Target, D-alanine–D-alanine ligase from the Patescibacteria group (possibly one domain of it): MDKISQKKIFLTAGIPTPKFAYITSADFRRTGSRFLKRVQHDVGWPCFVKPSNMGSSVGITKVKNIKQLGTAIKIAMKYDRRIIVEQGIRDALEIECAVLGNDNPRASVPGQIISSNEFYDYDAKYVDGQSKAKIPAPLPKLVAEKVREYAVTAFKALDLAGMARVDFLVTKHGNIYISEVNTIPGFTSISMYPKLWGATRLPYAKLLESLIELALERTQVKNKLSTSYQPKKQWYR
Starting binder, a nanobody: QVQLVETGGGLVQPGGSLRLSCTASGFTLKNYMNTWYRQAPGKQRELVAVIFSDNSSTNYTDSVRGRFTISRDNTKNMVYLQMNSLKPEDTAVYYCNVFGEDSWGQGTQVTVSS

Structure prediction before any mutation:
Amino acid sequence: MDKISQKKIFLTAGIPTPKFAYITSADFRRTGSRFLKRVQHDVGWPCFVKPSNMGSSVGITKVKNIKQLGTAIKIAMKYDRRIIVEQGIRDALEIECAVLGNDNPRASVPGQIISSNEFYDYDAKYVDGQSKAKIPAPLPKLVAEKVREYAVTAFKALDLAGMARVDFLVTKHGNIYISEVNTIPGFTSISMYPKLWGATRLPYAKLLESLIELALERTQVKNKLSTSYQPKKQWYR
Amino acid sequence: QVQLVETGGGLVQPGGSLRLSCTASGFTLKNYMNTWYRQAPGKQRELVAVIFSDNSSTNYTDSVRGRFTISRDNTKNMVYLQMNSLKPEDTAVYYCNVFGEDSWGQGTQVTVSS
């Protein structure tokens, strides 16, 4: 699921996410001046202009005013036909929460990623296993509980199953913003997803067992649905 | 400079209600998570209730959940704590704050006694 669709679902579910606007390259070429004003009104400054492709930091520009915005959009358009402009959240902890389950998902304790002050770094993404983490995240209990509730809510709202990692920004003053949901998180022994479950008293081997059991459960449900539906062919021969 | 003023405390019988009010200068309260803390004699200050910047998300400690309600009036830049079904263990000085801020007001005393 693309980032724009995720953010729309977050808003419908009542989960705060950084303000955003989006446009295709074709629409920008036709009505770009109206979009620039929309960004100023709806998103504000600073903001990040990015290609809609969530897997790359290439083509991302931090924009501080409307005069920089058009050039930033043209840069992002080199890498995707759809562009997102997203509110910059200052002085936030990067918080991650693991979710596990099918119809009754549960969330891990949150953890903090300690990285550069930049939103993305292309090279840092390729060496993700080198990032430092604090688990549990240094959040008050009432804030950490809300992060976990939001993680489960997002997982359900996106109709996910099995596992996901839900990423948040939490400001110095306790404002919580969901940034994205990753359905294929890294899964080495030093990756955040298993570490978060380890800190939640679910060891790696038990986590793997749970994932296998959840996959089998989903397969059994799918096969039962296929078996239960048998349209009578004789009605339309 | 942040200045916090808590009001609405008083003496009340068990089962009674009070509504605390908080004003803050130097902050637009809706832009931050707002908090109520309390401190009983000889104890540390504890976080009791929070309202997040989205103005609809709240959380409470277990001892007050279902009895206390935090709310915010953005036009008046004020935060409230509606306290119902009060118990003697709710006796404390109550403080409001913006989360992460190190400055505190004088608080407002709540005493629950028969």
């Amino acid at each position: 699921m693309d980032k724009i669709s995720q953010k729309k679902i977050f808003l419908t579910a009542g989960i705060p996410t950084p303000k955003f606007a989006y446009i295709t390259s074709a629409d920008f070429r036709r009505t770009g001046s109206r979009f620039l004003k929309r960004v100023q009104h709806d998103v504000g400054w600073p903001c990040f202009v990015k290609p809609s492709n969530m897997g790359s930091s290439v083509g991302i520009t931090k924009v501080k005013n409307i005069k920089q915005l058009g050039t930033a959009i043209k840069i992002a358009m080199k890498y995707d036909r759809r562009i997102i402009v997203e509110q910059g959240i200052r002085d936030a902890l990067e918080i991650e929460c693991a979710v596990l389950g099918n119809d009754n998902p549960r969330a891990s304790v949150p953890g903090q990623i300690i990285s550069s002050n930049e939103f993305y770094d292309y090279d840092a993404k390729y060496v993700d296993g080198q990032s430092k983490a604090k688990i549990p995240a240094p959040l008050p209990k009432l804030v950490a509980e809300k992060v976990r509730e939001y993680a489960v809510t997002a997982f359900k709202a996106l109709d996910l199953a099995g596992m996901a990692r839900v990423d948040f920004l939490v400001t110095k003053h306790g404002n919580i913003y969901i940034s994205e949901v990753n359905t294929i998180p890294g899964f080495t022994s030093i990756s955040m997803y298993p570490k978060l479950w380890g800190a939640t008293r679910l060891p790696y081997a038990k986590l793997l067992e749970s994932l296998i059991e959840l996959a089998l459960e989903r397969t059994q449900v799918k096969n039962k649905l296929s078996t239960s539906y048998q349209p009578k062919k004789q009605w339309y021969r | 400079q942040v200045q916090l003023v808590e009001t609405g405390g008083g003496l009340v019988q068990p089962g009674g209600s009070l509504r605390l009010s908080c004003t803050a200068s130097g902050f637009t309260l809706k832009n931050y998570m707002n908090t109520w803390y309390r401190q009983a004699p000889g104890k540390q200050r504890e976080l009791v209730a929070v309202i997040f910047s989205d103005n609809s998300s709240t959380n409470y400690t277990d001892s007050v959940r279902g009895r206390f309600t935090i709310s915010r009036d953005n036009t008046k830049n004020m935060v409230y704590l509606q306290m119902n079904s009060l118990k003697p263990e709710d006796t404390a000085v109550y403080y409001c704050n913006v989360f992460g801020e190190d400055s505190w007001g004088q608080g407002t005393q709540v005493t629950v006694s028969s």

Residues are numbered sequentially along each chain as shown. The structures and the binding effects described here are all computed predictions; nothing has been measured.

The site on the target combines a helical stretch (Lys141, Leu142, Val143, Glu145, Lys146, Tyr150), strand residues (Val170, Thr171, Gly174 to Tyr177) and loop residues (Pro16, Leu139, Pro140, Lys172, His173). It offers greasy patches, exposed backbone and a few charges. In the starting model, the binder's CDR1 meets His173, Gly174 and Asn175. CDR2 covers the helix, with Phe52 against Val143, Lys146 and Ile176, and Asn59 near Leu142 and Glu145. Phe99 in CDR3 lies against Pro140 and the 172–174 stretch. This is the first working design; each step makes its edits on the working design of the moment.

## Step 1: position 32

Which better describes the p.Tyr32Glu variant, in CDR1: a stronger predicted binder than the working design, or a weaker one?

Result: A much weaker one, by prediction, so Tyr32 stays. In the working design its ring rests on the target's His173. The model does not place Glu32 reliably, so its contacts are unknown. A likely reason is that glutamate gives up an aromatic surface for a charge.

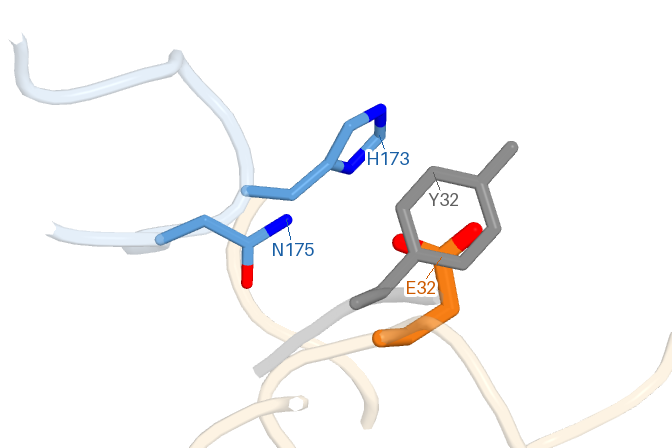
p.Tyr32Glu, with the old side chain in gray, the new one in orange, and target residues His173 and Asn175 in blue. Here and below, any dashes link polar atoms that lie close in one sampled model; the discussion ignores those that don't recur across predictions.

## Step 2: position 52

Does p.Phe52Trp, in CDR2, impair predicted binding to the target?

Result: Yes, binding is predicted to be weaker, and Phe52 stays. Phe52 lies against the target's Val143, Lys146 and Ile176. Where Trp52 would settle is unclear from the model. Tryptophan is also aromatic but larger, so it may simply be too big for the space.

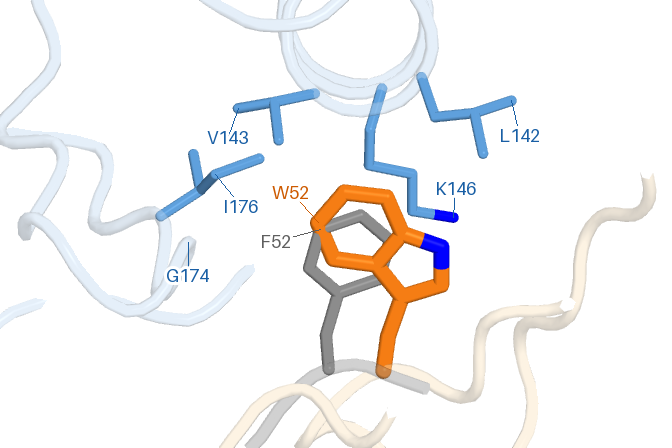
p.Phe52Trp beside target residues Leu142, Val143, Lys146, Gly174 and Ile176.

## Step 3: position 54

Is p.Asp54Gln, in CDR2, likely to hurt the predicted interaction with the target?

Result: No, it should help, and by a large margin. The edit is carried forward. Asp54 touches only Pro16 of the target. Gln54 keeps that contact, adds Asn175 and Ile176, and its side chain hydrogen-bonds to the backbone of Ile176. Elsewhere, the binder's Thr58 gains a backbone hydrogen bond to Lys146, while Ser53 loses its bond to Asn175 and the Phe99 backbone loses its bond to His173. Glutamine's longer, uncharged side chain probably suits this spot better.

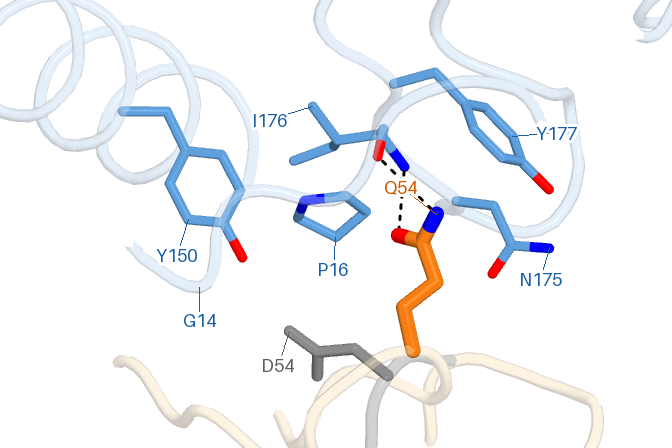
p.Asp54Gln near target residues Gly14, Pro16, Tyr150, Asn175, Ile176 and Tyr177.

## Step 4: positions 33, 55 and 99

A colleague thinks that the variant with p.Met33Gln (CDR1), p.Asn55Ile (CDR2) and p.Phe99Gln (CDR3) is predicted to bind more poorly than the working design. Is that so?

Result: Yes, your colleague is right: predicted binding is far weaker, and none of the three edits is kept. Met33 packs on the target's Val143 and Gly174 and shares a backbone hydrogen bond with His173. The Asn55 side chain hydrogen-bonds to Tyr150 and the backbone of Gly14. Phe99 covers Pro140, Lys172, His173 and Gly174. None of the replacements is placed dependably. Two greasy side chains become polar and one polar side chain becomes greasy, which may explain the loss, but the edits cannot be judged separately.

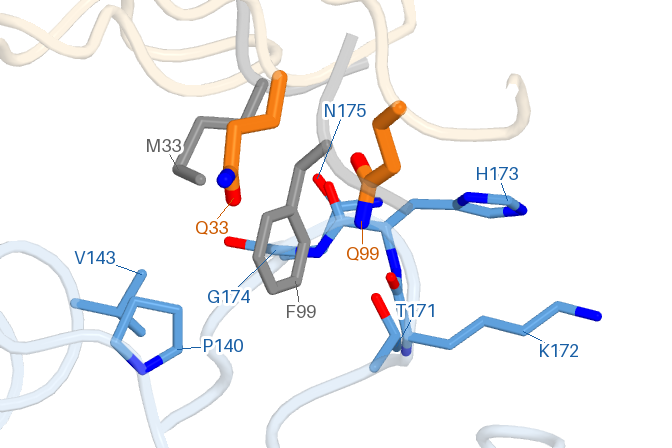
p.Met33Gln and p.Phe99Gln laid onto the earlier design's pose, with target residues Pro140, Val143, Thr171, Lys172, His173, Gly174 and Asn175.

## Step 5: positions 32, 50 and 59

Does combining p.Tyr32Phe (CDR1) with p.Val50Ile and p.Asn59Leu (both CDR2) sacrifice predicted binding strength?

Result: Yes, a great deal of it, by prediction, and all three edits are dropped. Tyr32 rests on His173 and Val50 on Leu142. Asn59 packs on Leu142, and its side chain hydrogen-bonds to that residue's backbone and to Glu145. The new side chains have no trustworthy positions. Leucine cannot make Asn59's hydrogen bonds, which may contribute, but this step does not isolate any one edit.

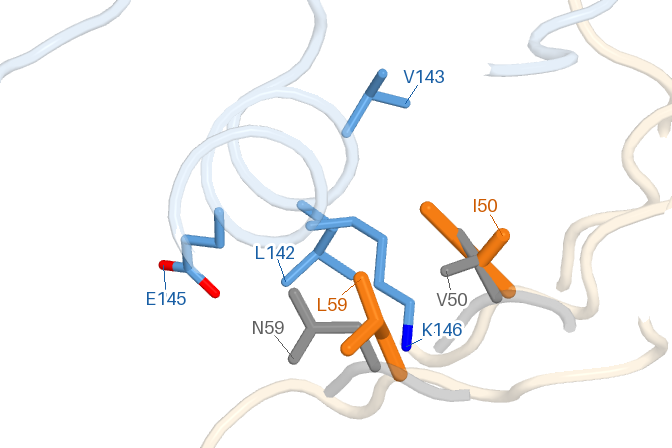
p.Val50Ile and p.Asn59Leu beside target residues Leu142, Val143, Glu145 and Lys146.

## Step 6: position 31

Which better describes the p.Asn31Ser variant, in CDR1: a stronger predicted binder than the working design, or a weaker one?

Result: Neither; predicted binding is about the same, and the working design keeps Asn31. In the current model Asn31 only grazes the target's Asn175, and Ser31 does likewise. With so little contact to lose, a small effect is unsurprising.

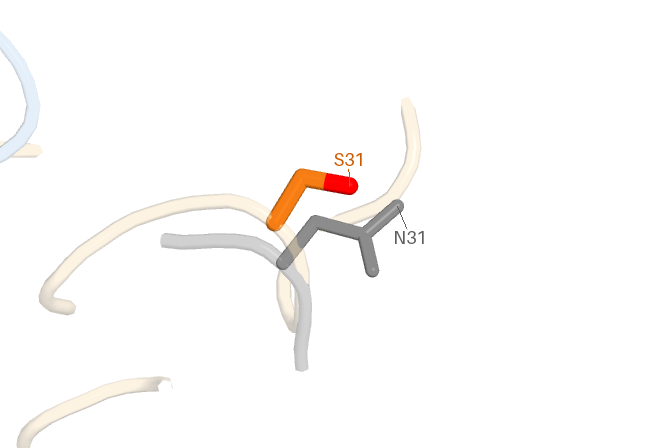
p.Asn31Ser, with no target residue close enough to be drawn.

## Step 7: position 57

Does p.Ser57Thr, in CDR2, impair predicted binding to the target?

Result: Yes, binding is predicted to be weaker, so Ser57 stays. Serine and threonine alike make only slight contact with the target's Lys146 and Tyr150. The contacts therefore do not explain the drop.

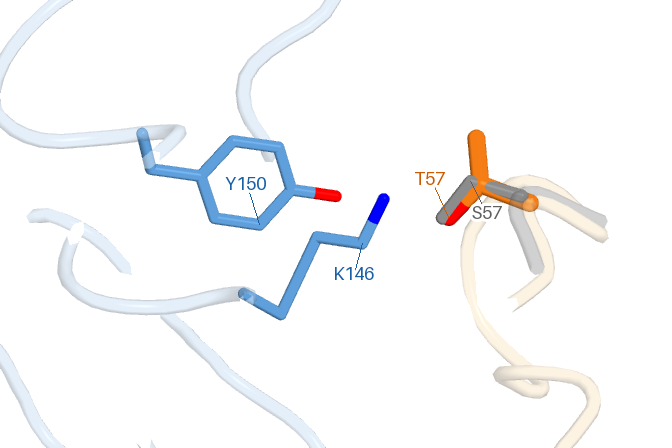
p.Ser57Thr near target residues Lys146 and Tyr150.

## Step 8: position 55

Is p.Asn55Leu, in CDR2, likely to hurt the predicted interaction with the target?

Result: Yes, it likely hurts it badly, and Asn55 stays. The Asn55 side chain hydrogen-bonds to Tyr150 and the backbone of Gly14. Leu55 packs on Gly14 and Pro16 instead. The added greasy contact apparently does not repay the lost polar ones.

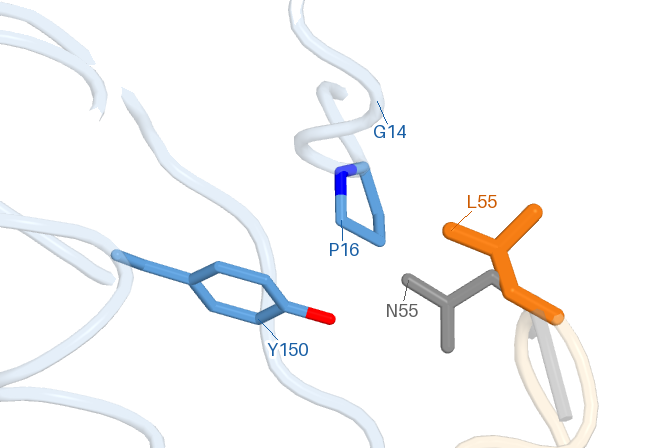
p.Asn55Leu beside target residues Gly14, Pro16 and Tyr150.

## Step 9: position 52

A colleague thinks that the p.Phe52Asp variant, in CDR2, is predicted to bind more poorly than the working design. Is that so?

Result: Yes, your colleague is right, and the predicted loss is large. Phe52 remains. It sits against Val143, Lys146 and Ile176, whereas the model gives Asp52 no dependable position. Aspartate is small and charged, so it probably cannot replace the greasy surface facing Val143 and Ile176, even with Lys146 nearby.

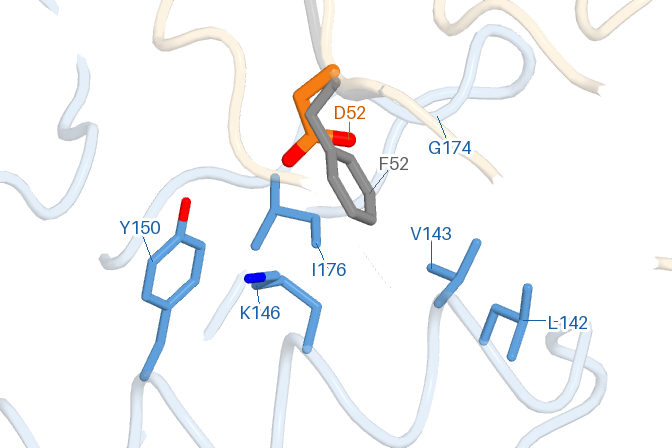
p.Phe52Asp laid onto the earlier design's pose, with target residues Leu142, Val143, Lys146, Tyr150, Gly174 and Ile176.

## Step 10: position 50

Does p.Val50Ala, in CDR2, sacrifice predicted binding strength?

Result: Yes, a large amount is predicted to go, and Val50 stays. Val50 packs on the target's Leu142, while the smaller Ala50 makes only marginal contact. New contacts appear elsewhere: Ser57 hydrogen-bonds to Lys146, the Phe99 backbone to His173, and Glu101 packs on His173. They evidently do not compensate, perhaps because alanine leaves Leu142 poorly covered.

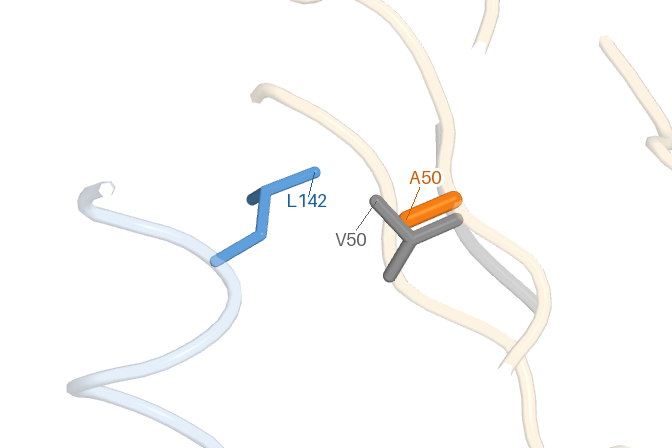
p.Val50Ala beside target residue Leu142.

## Step 11: position 58

Which better describes the p.Thr58Ile variant, in CDR2: a stronger predicted binder than the working design, or a weaker one?

Result: A much weaker one, by prediction, so Thr58 stays. Its backbone hydrogen bond to Lys146 disappears, and Ile58 has no lasting contact with the target. Tyr32 also loses His173, Met33 its backbone bond to His173, and Phe52 its contact with Ile176; Ser53 regains a hydrogen bond to Asn175. The losses fit the result, but why this side chain would trigger them is unclear.

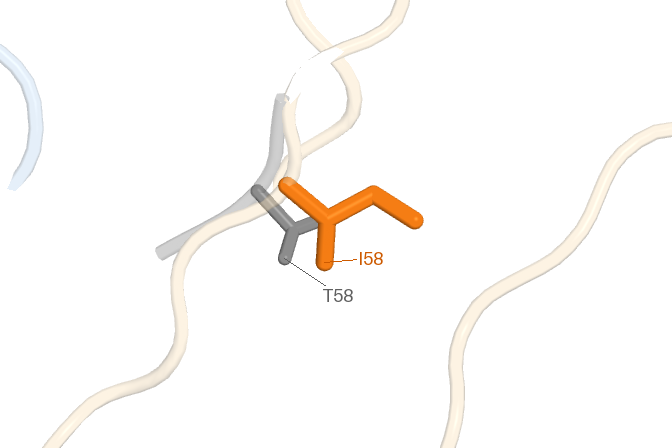
p.Thr58Ile, with no target residue close enough to be drawn.

## Step 12: position 59

Does p.Asn59Asp, in CDR2, impair predicted binding to the target?

Result: Yes, severely, according to the prediction, and Asn59 stays. Its side chain packs on Leu142 and hydrogen-bonds to that residue's backbone and to Glu145. Asp59 has no reliable placement. Its negative charge would probably be unwelcome near the like-charged Glu145.

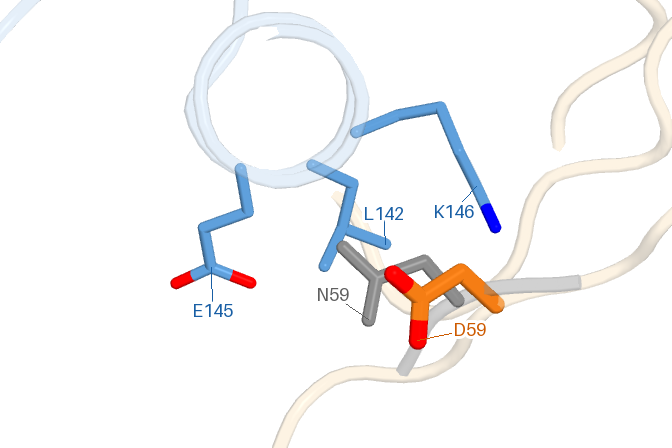
p.Asn59Asp near target residues Leu142, Glu145 and Lys146.

## Step 13: position 33

Is p.Met33Leu, in CDR1, likely to hurt the predicted interaction with the target?

Result: No, it should help, and the edit joins the working design. Leu33 keeps the backbone hydrogen bond with His173 and the packing on Gly174, but loses Val143, as does the binder's Phe52. The contact changes do not account for the predicted gain; they show only that another greasy side chain is tolerated here.

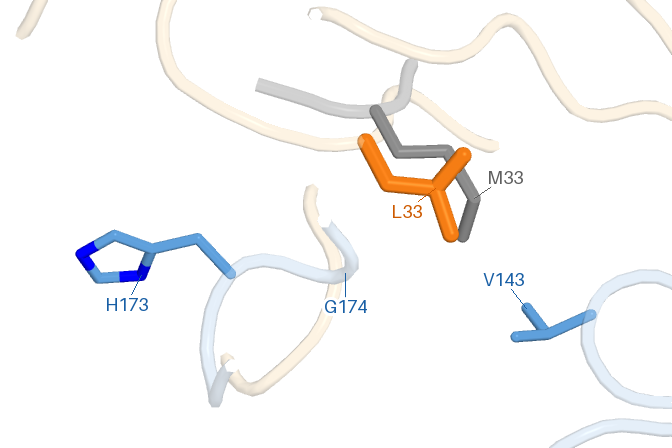
p.Met33Leu beside target residues Val143, His173 and Gly174.

## Step 14: positions 53, 55 and 100

A colleague thinks that the variant with p.Ser53Pro and p.Asn55Asp (both CDR2) and p.Gly100Ser (CDR3) is predicted to bind more poorly than the working design. Is that so?

Result: No, it is predicted to bind more strongly, and all three edits are carried forward. Asp55 trades its predecessor's hydrogen bonds for a salt bridge with Lys146. Ser100 packs on Lys172 and its side chain hydrogen-bonds to that residue's backbone, where Gly100 made only slight contact. Pro53 stays on the fringe of His173, Gly174 and Asn175. Phe52 regains Val143, Ser57 bonds to Lys146 and Phe99 reaches Val170, while Leu33 loses Gly174, Thr58 its bond to Lys146 and Asn59 its bond to the Leu142 backbone. Opposite charges at Asp55 and Lys146 may help, but credit cannot be divided among the edits.

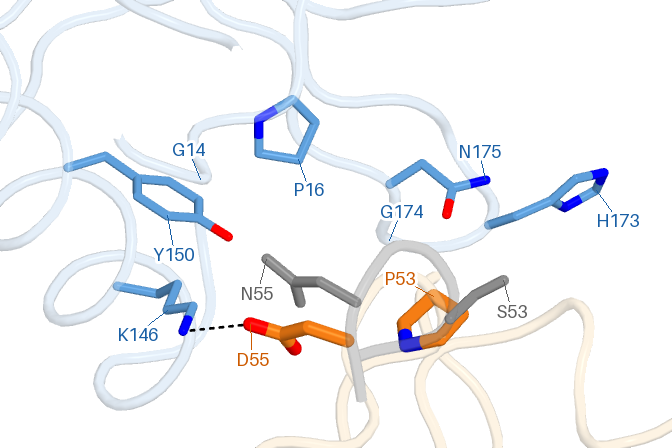
p.Ser53Pro and p.Asn55Asp near target residues Gly14, Pro16, Lys146, Tyr150, His173, Gly174 and Asn175.

## Step 15: position 54

Does p.Gln54Gly, in CDR2, sacrifice predicted binding strength?

Result: Yes, a large amount, by prediction, so Gln54 stays. It packs on Pro16, Asn175 and Ile176, and its side chain hydrogen-bonds to the Ile176 backbone. Gly54 holds no stable contact, though Pro53 now packs on Asn175. Glycine has no side chain with which to replace what is lost, the likely reason for the drop.

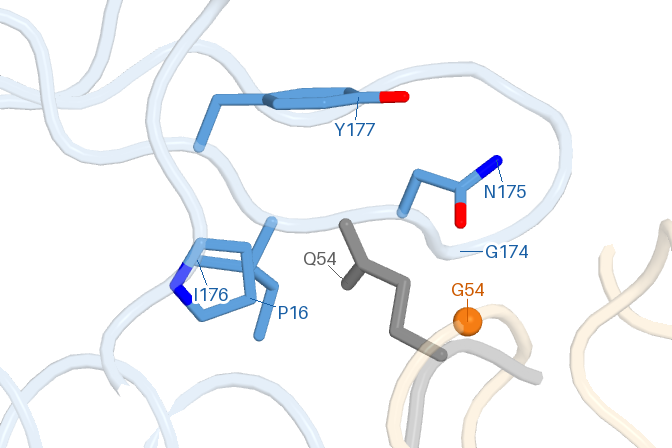
p.Gln54Gly near target residues Pro16, Gly174, Asn175, Ile176 and Tyr177.

## Step 16: position 59

Which better describes the p.Asn59Val variant, in CDR2: a stronger predicted binder than the working design, or a weaker one?

Result: A much weaker one, by prediction, and Asn59 stays. It packs on Leu142 and hydrogen-bonds to Glu145, while the position of Val59 is uncertain. Valine's side chain cannot hydrogen-bond, which probably matters beside Glu145.

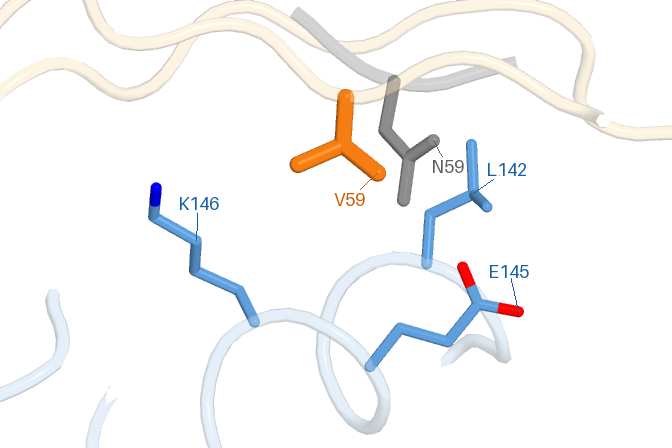
p.Asn59Val beside target residues Leu142, Glu145 and Lys146.

## The final design

The working design after the last step is the best overall, and its predicted binding is far stronger than the starting binder's. It carries p.Met33Leu, p.Ser53Pro, p.Asp54Gln, p.Asn55Asp and p.Gly100Ser.

Final binder: QVQLVETGGGLVQPGGSLRLSCTASGFTLKNYLNTWYRQAPGKQRELVAVIFPQDSSTNYTDSVRGRFTISRDNTKNMVYLQMNSLKPEDTAVYYCNVFSEDSWGQGTQVTVSS

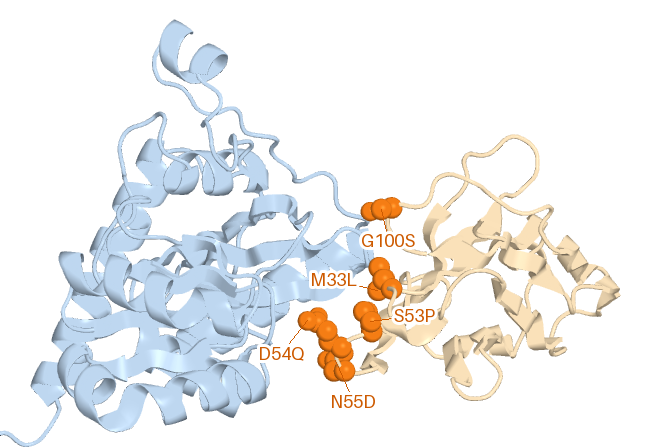
The whole final complex, with the target in pale blue, the binder in pale orange, and side chains that differ from the start as orange spheres.

## What this target wants from a binder

The predictions favor a CDR2 that matches the target's helix and neighboring strand closely. Position 52 favors phenylalanine over the larger tryptophan and, more strongly, over charged aspartate. Position 50 favors valine against Leu142; alanine looks too small, and isoleucine was tried only in a losing combination. Position 59 favors asparagine, neutral and able to hydrogen-bond: aspartate and valine each cost much, as did a combination containing leucine.

Position 54 favors glutamine, which reaches Pro16, Asn175 and Ile176; aspartate and glycine both do worse. Position 55 favors a polar side chain over leucine. Aspartate can pair with Lys146 there, though its own benefit is unproven because it arrived with Pro53 and Ser100. Threonine at 58 and serine at 57 are best left alone, even though the contacts explain little of why.

Around His173, the predictions favor an aromatic tyrosine at 32 over glutamate, and leucine at 33. Phe99 covers much of the 170–174 strand and loop, and keeping it looks prudent, although its only replacement came alongside other edits. Above all, avoid putting negative charge at positions 32, 52 or 59, or trimming the side chains at 50 and 54.